Nanobody design against a carboxyltransferase domain-containing protein

The target is a carboxyltransferase domain-containing protein from Gammaproteobacteria: MSVAANSPLLNVIPGAQIQHFYGRSLFQFFNSTWRLDSRADRMGIRLQGDLLKCHLQSMISEGISLGAVQVPADGQPIVLMNDRQTIGGYPRLGTLTPLACSRLAQCKLSDTARFKAIGLLQAQREYRCFLQRFR

The starting nanobody, numbered sequentially along its chain, is: EVQLVESGGGLVQAGGSLRLSCAASGSISERLLSRWYRQAPGKQRELVASITSGGITNYVDSVKGRFTISRDNAENTLYLQMNSLKPEDTAVYYCWDLILGDRVSEYWGQGTQVTVSS

Co-folded model of the target and the binder:
Amino acid sequence: MSVAANSPLLNVIPGAQIQHFYGRSLFQFFNSTWRLDSRADRMGIRLQGDLLKCHLQSMISEGISLGAVQVPADGQPIVLMNDRQTIGGYPRLGTLTPLACSRLAQCKLSDTARFKAIGLLQAQREYRCFLQRFR
Amino acid sequence: EVQLVESGGGLVQAGGSLRLSCAASGSISERLLSRWYRQAPGKQRELVASITSGGITNYVDSVKGRFTISRDNAENTLYLQMNSLKPEDTAVYYCWDLILGDRVSEYWGQGTQVTVSS
């Protein structure tokens, strides 16, 4: 049971596009508490908090994976929760791990979450533990 | 605690070259993103170059083709090779790291002066 009032710490694998964000925005994303709000986008979960700034406002993108954290022009991040959805044209901070996606999907509207950057090897270890825990 | 120390600055004639170094000390698990910034007298600090943990680089237009950012992970050192220097490159150069730890943290060096004379 998460005693922290349902405010999970969700692991994110940073992507190559992280370099297009202002440093302050990267710090804010990984060090702030974000309120979950999916009212504006049924295909993803919008994160309420300080607006993030990116040098690139739009990009052509295809095949965006489940758990991708995109930042549209308004600066409000969105976590993609549907593997079949293609939301191109926005810079991406990274991708939630499968466990992080599962935990986020269990959250209710107005819950909060925080995000932690991890490397690929740690993500692989987490995935193996995730499968063991539920299978 | 991580500390960043820049070196390699100095006085150089226009057209010359300098190589800046930024040594990182302390317990470092992973550098997510590294950058060089500069601040000329009377101006705001500006981004010069960046490099991701995967080696993807980006540069401000005014230095493309002249400056090269690189990193030596074995020595925890970030570099900026500056060629074809111009008087407008005169500034204090700062390194900046975004480092993975218990939390993601940003660190700044104290800066190194680069002066390019005509």

All structures and binding outcomes here come from computation, and none has been measured.

What happens when the nanobody's Asn58 changes to Tyr and Leu98 to Glu? Asn58, in CDR2, grazes the target's Gln19 and His20, while Leu98, in CDR3, rests on target Leu26. The candidate is predicted to bind worse, so the starting design remains the baseline. No reliable pose emerges. A charge beside Leu26 may be costly, but the substitutions cannot be judged separately.

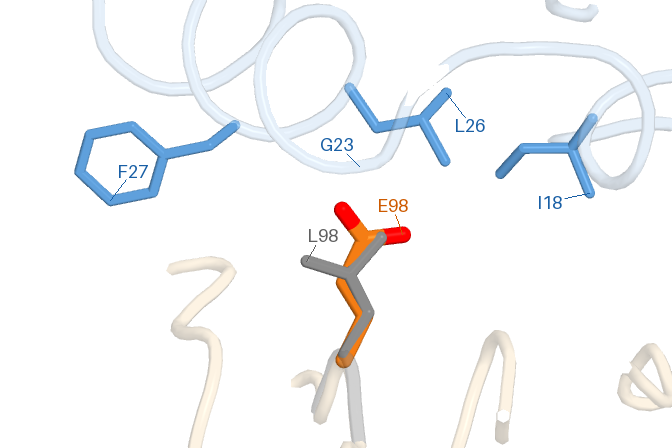
Leu98 to Glu is laid onto the earlier pose near target Gly23, Leu26 and Phe27, with the old side chain gray, the new one orange and the target blue. Here and below, any dashes link polar atoms that lie close in one sampled model; only those that persist from model to model count as bonds in the text.

What about Leu32 to Met, Leu33 to Tyr and Ser50 to Glu? In CDR1, Leu32 lies against target Pro14 and Leu33 against Gln19, which CDR2's Ser50 also brushes. The predicted effect is negative, and the baseline stands. The pose is uncertain, though larger side chains at 33 and 50 could crowd Gln19.

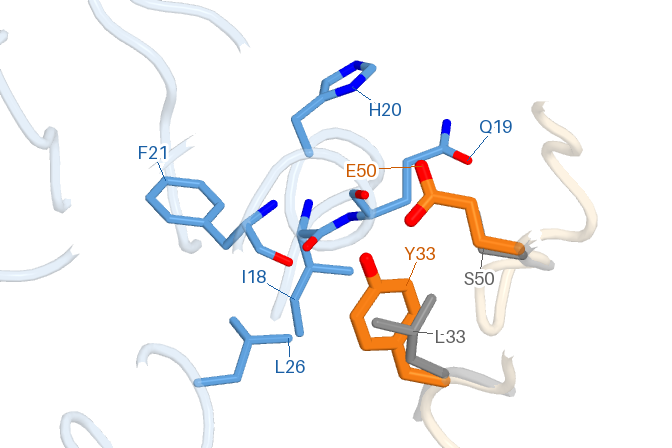
Leu33 to Tyr and Ser50 to Glu are laid onto the earlier pose near target Ile18, Gln19, His20 and Phe21.

How does Thr52 to Ile fare? This CDR2 threonine sits against target Gln19. The substitution is predicted to strengthen binding and enters the baseline. Ile52 keeps that contact and adds target Ala16 and Ile18, while the nanobody's Leu32 also reaches Ile18. Trading a hydroxyl for more hydrocarbon probably suits this nonpolar patch of helix.

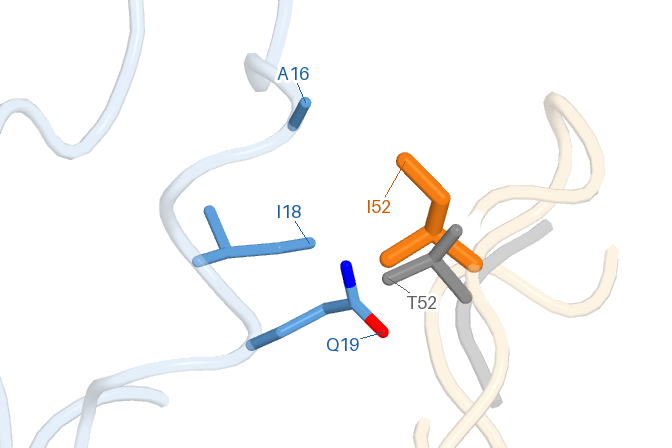
Thr52 to Ile is shown with target Ala16, Ile18 and Gln19.

What does Leu32 to Phe do? The leucine now contacts target Pro14 and Ile18. The candidate is predicted to bind worse and is set aside. Phe32 touches the same residues, while the nanobody's Ile52 loses Ile18. In this setting, the ring seems to disturb nearby packing without finding a new partner.

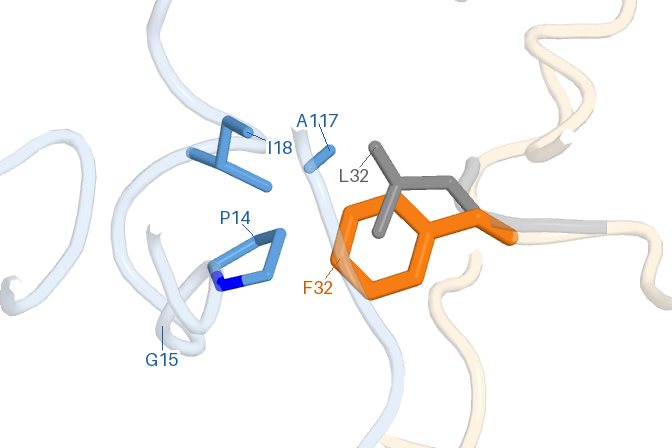
Leu32 to Phe is shown with target Pro14, Gly15, Ile18 and Ala117.

What comes of Ser29 to Ile, Ile56 to Thr and Leu98 to Phe? Ser29, in CDR1, has no lasting target contact, Ile56 in CDR2 skims Ala16 and Gln19, and Leu98 meets Leu26. Together they are predicted to stabilize the complex, and all are carried forward.

Phe98 spans target Leu26, Phe27 and Phe30, while Ile29 makes no steady contact and Thr56 only brushes Gln19. The nanobody's Val104 gains target Ala117 and Ser105 gains Phe27, although Leu32 and Ile52 no longer pack against Ile18 and Ser50 loses a hydrogen bond to Gln19. An aromatic ring on this hydrophobic helix face is a plausible benefit, but its share is not isolated.

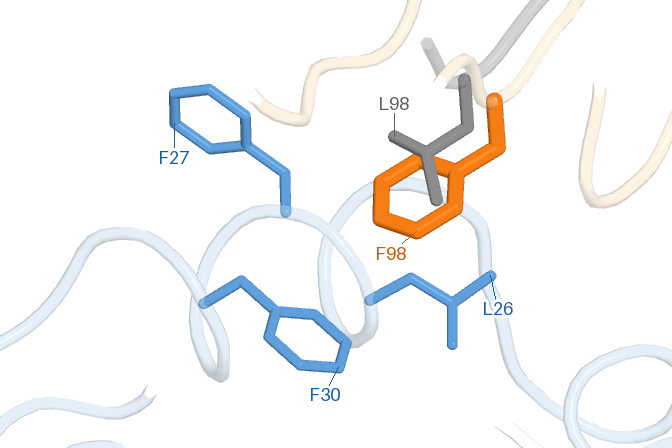
Leu98 to Phe is shown with target Leu26, Phe27 and Phe30.

Where do Ile52 to Leu, Gly54 to Ser and Ser105 to Lys lead? Ile52 contacts target Ala16 and Gln19, Gly54 in CDR2 has no steady partner, and Ser105 in CDR3 lies against target Phe27. The predicted effect is strongly negative, so none is kept. Without a dependable pose, altered branching at 52 and a charge near Phe27 are only possible explanations.

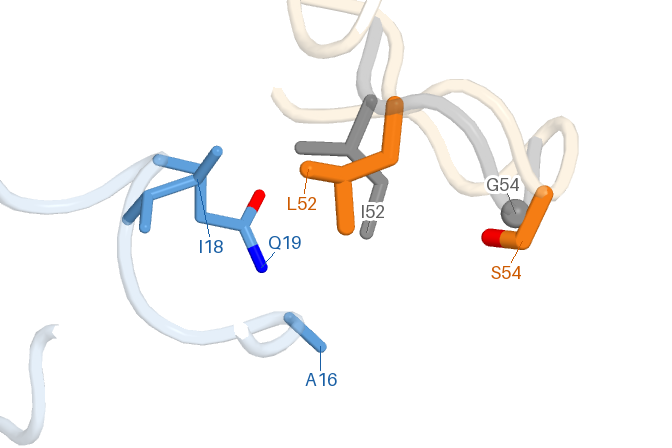
Ile52 to Leu and Gly54 to Ser are shown with target Ala16, Ile18 and Gln19.

What follows from Arg103 to Gly? This CDR3 arginine makes no persistent contact with the target. Predicted binding is essentially unchanged, and the baseline keeps Arg103. Glycine finds no partner either, suggesting that the side chain contributes little.

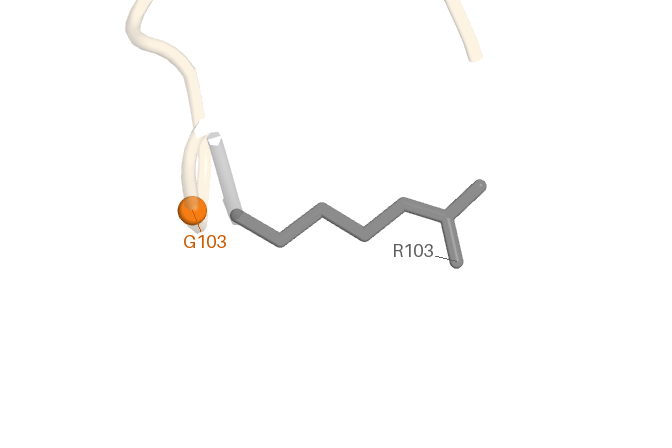
Arg103 to Gly is shown, with no target residue close enough to draw.

What if Arg31 to Ile accompanies Leu32 to Phe? Arg31, in CDR1, has no stable target contact, and Leu32 rests on Pro14. The pair is predicted to strengthen binding and joins the baseline.

Phe32 now reaches target Ala117 and Ile118 as well as Pro14, while Ile31 has no steady partner. The nanobody's Phe98 loses target Phe27, and Leu100 loosens from Ala117 and Ile118. The ring may help by bridging distant segments of the target chain. Since Leu32 to Phe alone was unfavorable earlier, its value may depend on Ile31, the intervening substitutions or both.

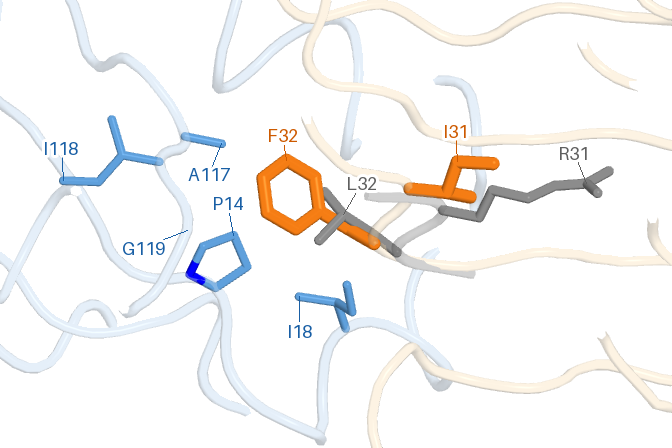
Arg31 to Ile and Leu32 to Phe are shown with target Pro14, Ile18, Ala117 and Ile118.

How do Arg35 to Gly and Leu100 to Arg affect the complex? Arg35, in CDR1, hydrogen-bonds to the backbone of target Gln19 and Phe21. Leu100, in CDR3, lightly touches target Lys116 through Gly119 and Gln122. The candidate is predicted to bind far worse and is dropped. No convincing pose results. Glycine cannot replace arginine's side-chain hydrogen bonds, and Arg100 might repel Lys116, so either could be responsible.

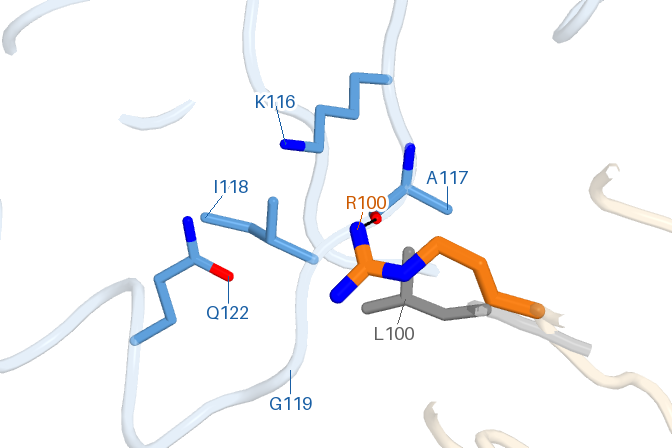
Leu100 to Arg is shown with target Lys116, Ala117, Ile118, Gly119 and Gln122.

What does Gly54 to Ser do alone? The glycine has no regular target contact. The predicted effect is about neutral, leaving the baseline as it is. Ser54 gains no partner, though the nanobody's Glu106 loses its packing against target Phe27. This suggests that the earlier setback involving Ser54 owed more to Leu52 or Lys105.

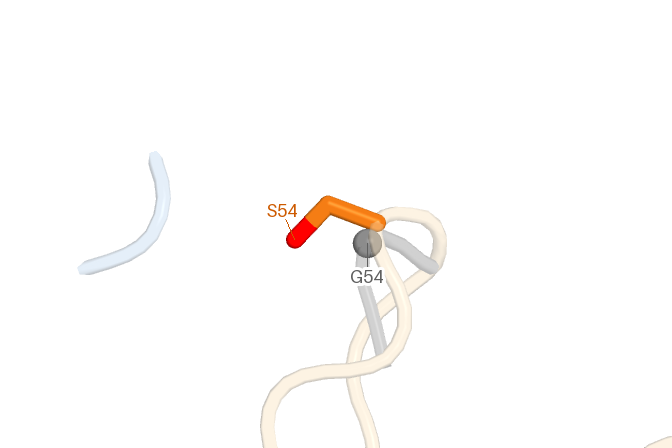
Gly54 to Ser is shown, with no target residue near enough to appear.

What is the result of Phe32 to Leu, Ile52 to Val and Phe98 to Trp? Phe32 contacts target Pro14, Ala117 and Ile118, Ile52 meets Ala16 and Gln19, and Phe98 covers Leu26 and Phe30. These substitutions are predicted to destabilize the complex greatly and are discarded. The pose is unresolved. All remain hydrophobic, so size may matter, with less reach at 32 and 52 and more bulk at 98.

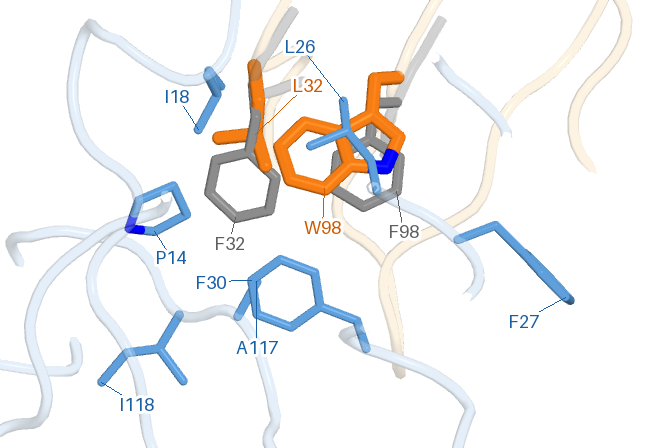
Phe32 to Leu and Phe98 to Trp are shown with target Pro14, Leu26, Phe30, Ala117 and Ile118.

How about Phe32 to Tyr, Ser50 to Leu and Glu106 to Pro? Phe32 lies against target Pro14, Ala117 and Ile118, Ser50 hydrogen-bonds to Gln19 in this baseline, and CDR3's Glu106 touches Phe27. Binding is predicted to weaken sharply, so the baseline holds.

Tyr32 retains the ring's contacts and adds a hydrogen bond to the backbone of target Ile118, which the nanobody's Leu100 also packs against. Leu50 touches Gln19 without a hydrogen bond, and Pro106 stays against Phe27. The added contacts do not explain the result. Losing serine's hydroxyl or constraining the backbone with proline may outweigh them.

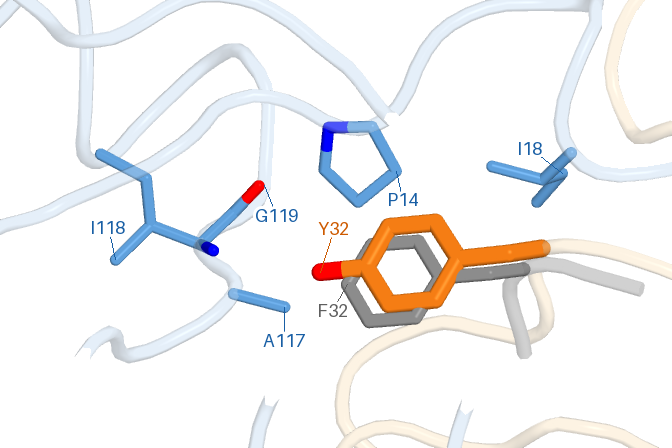
Phe32 to Tyr is shown with target Pro14, Ala117, Ile118 and Gly119.

What happens with Val104 to Ala? This CDR3 valine nestles against target Phe30 and Ala117, and its backbone hydrogen-bonds to Asn31. The candidate is predicted to bind much worse, and valine stays.

Ala104 preserves the hydrogen bond but loses the packing, and neighboring Ser105 and Glu106 come off target Phe27. The nanobody's Phe32 trades target Ile118 for Ile18, and Leu100 gains Ala117. Valine's branched side chain probably fills a hydrophobic space and holds this stretch of CDR3 in place.

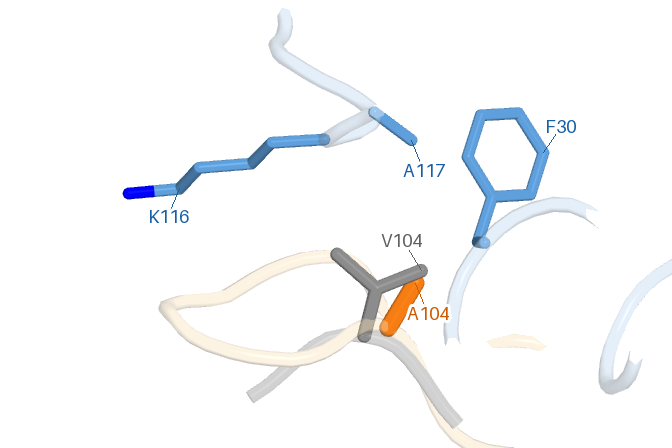
Val104 to Ala is shown with target Phe30, Lys116 and Ala117.

What do Ser50 to Thr, Ile52 to Val and Phe98 to Tyr bring? Ser50 hydrogen-bonds to target Gln19, Ile52 contacts Ala16 and Gln19, and Phe98 rests on Leu26 and Phe30. The predicted effect is heavily negative, and none is adopted. No trustworthy pose is found. A hydroxyl at 98 may suit its nonpolar surroundings poorly, or the changes at 50 and 52 may spoil the fit around Gln19.

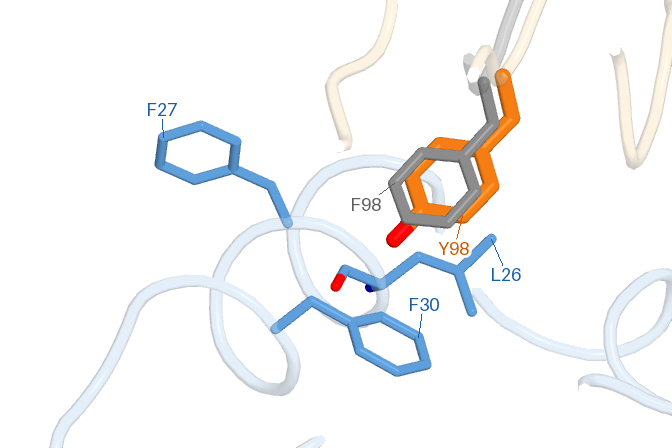
Phe98 to Tyr is shown with target Leu26, Phe27 and Phe30.

What about Phe32 to Met with Phe98 to Ile? The first ring contacts target Pro14, Ala117 and Ile118, and the second Leu26 and Phe30. The pair is predicted to weaken binding greatly and is not retained.

Met32 touches target Pro14 and Ile18, and Ile98 only Leu26. The nanobody's Leu100 gains target Ala117, but Val104 loses it, Ser105 and Glu106 leave Phe27, and Arg103 approaches the like-charged target Arg114. The aliphatic replacements apparently cover less of the hydrophobic surface, though their individual effects are unknown.

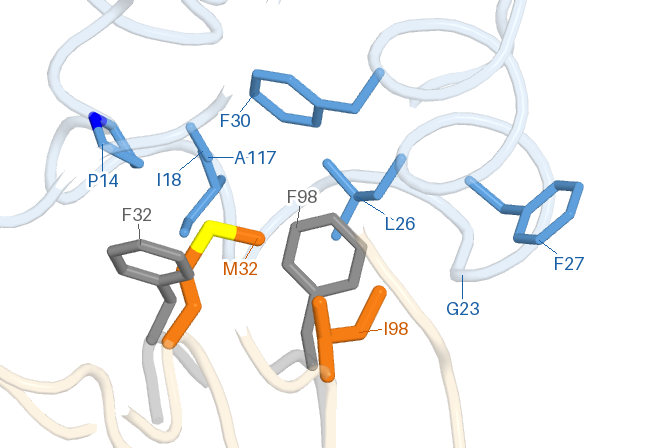
Phe32 to Met and Phe98 to Ile are shown with target Pro14, Ile18, Leu26, Phe30 and Ala117.

The best design overall carries Ser29 to Ile, Arg31 to Ile, Leu32 to Phe, Thr52 to Ile, Ile56 to Thr and Leu98 to Phe. It is predicted to bind far better than the starting nanobody, with moderate confidence in its modelled interface.

Its sequence is: EVQLVESGGGLVQAGGSLRLSCAASGSIIEIFLSRWYRQAPGKQRELVASIISGGTTNYVDSVKGRFTISRDNAENTLYLQMNSLKPEDTAVYYCWDFILGDRVSEYWGQGTQVTVSS

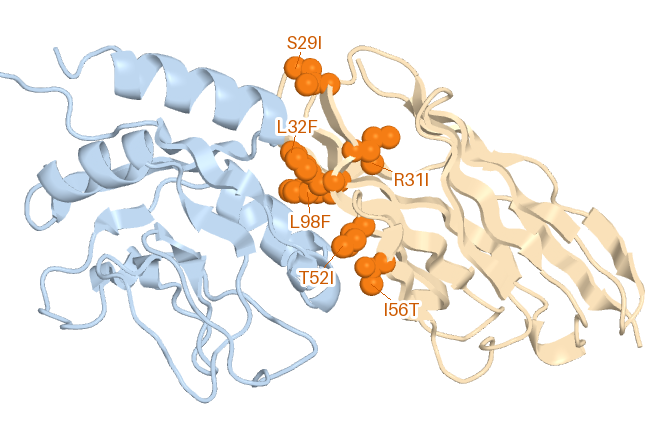
The final complex shows the target in pale blue, the nanobody in pale orange and the side chains that differ from the start as orange spheres.

What does this target want from a binder? The predictions favor closely fitted hydrophobic side chains. The clearest cases, each tested alone, are the nanobody's Ile52 against target Ala16 and Gln19, and Val104 against Phe30 and Ala117. They also favor Phe98 on target Leu26 and Phe30 and, depending on its surroundings, Phe32 across Pro14, Ala117 and Ile118, although both gains come in combinations.

The modelled interface also rests on the nanobody's Leu33 against target Ile18 and Gln19, Trp96 against Gly23, and Ser105 and Glu106 against Phe27. Hydrogen bonds link Arg35 to the target backbone at Gln19 and Phe21, Ser50 to Gln19, and the Val104 backbone to Asn31. Positions 54 and 103 tolerate the substitutions tried.

The predictions argue most directly against shrinking Val104 to alanine. More tentatively, since the evidence comes from grouped substitutions, they disfavor replacing either phenylalanine or Ile52, enlarging Ser50, removing Arg35, placing proline at 106, and introducing charge at 98, 100 or 105.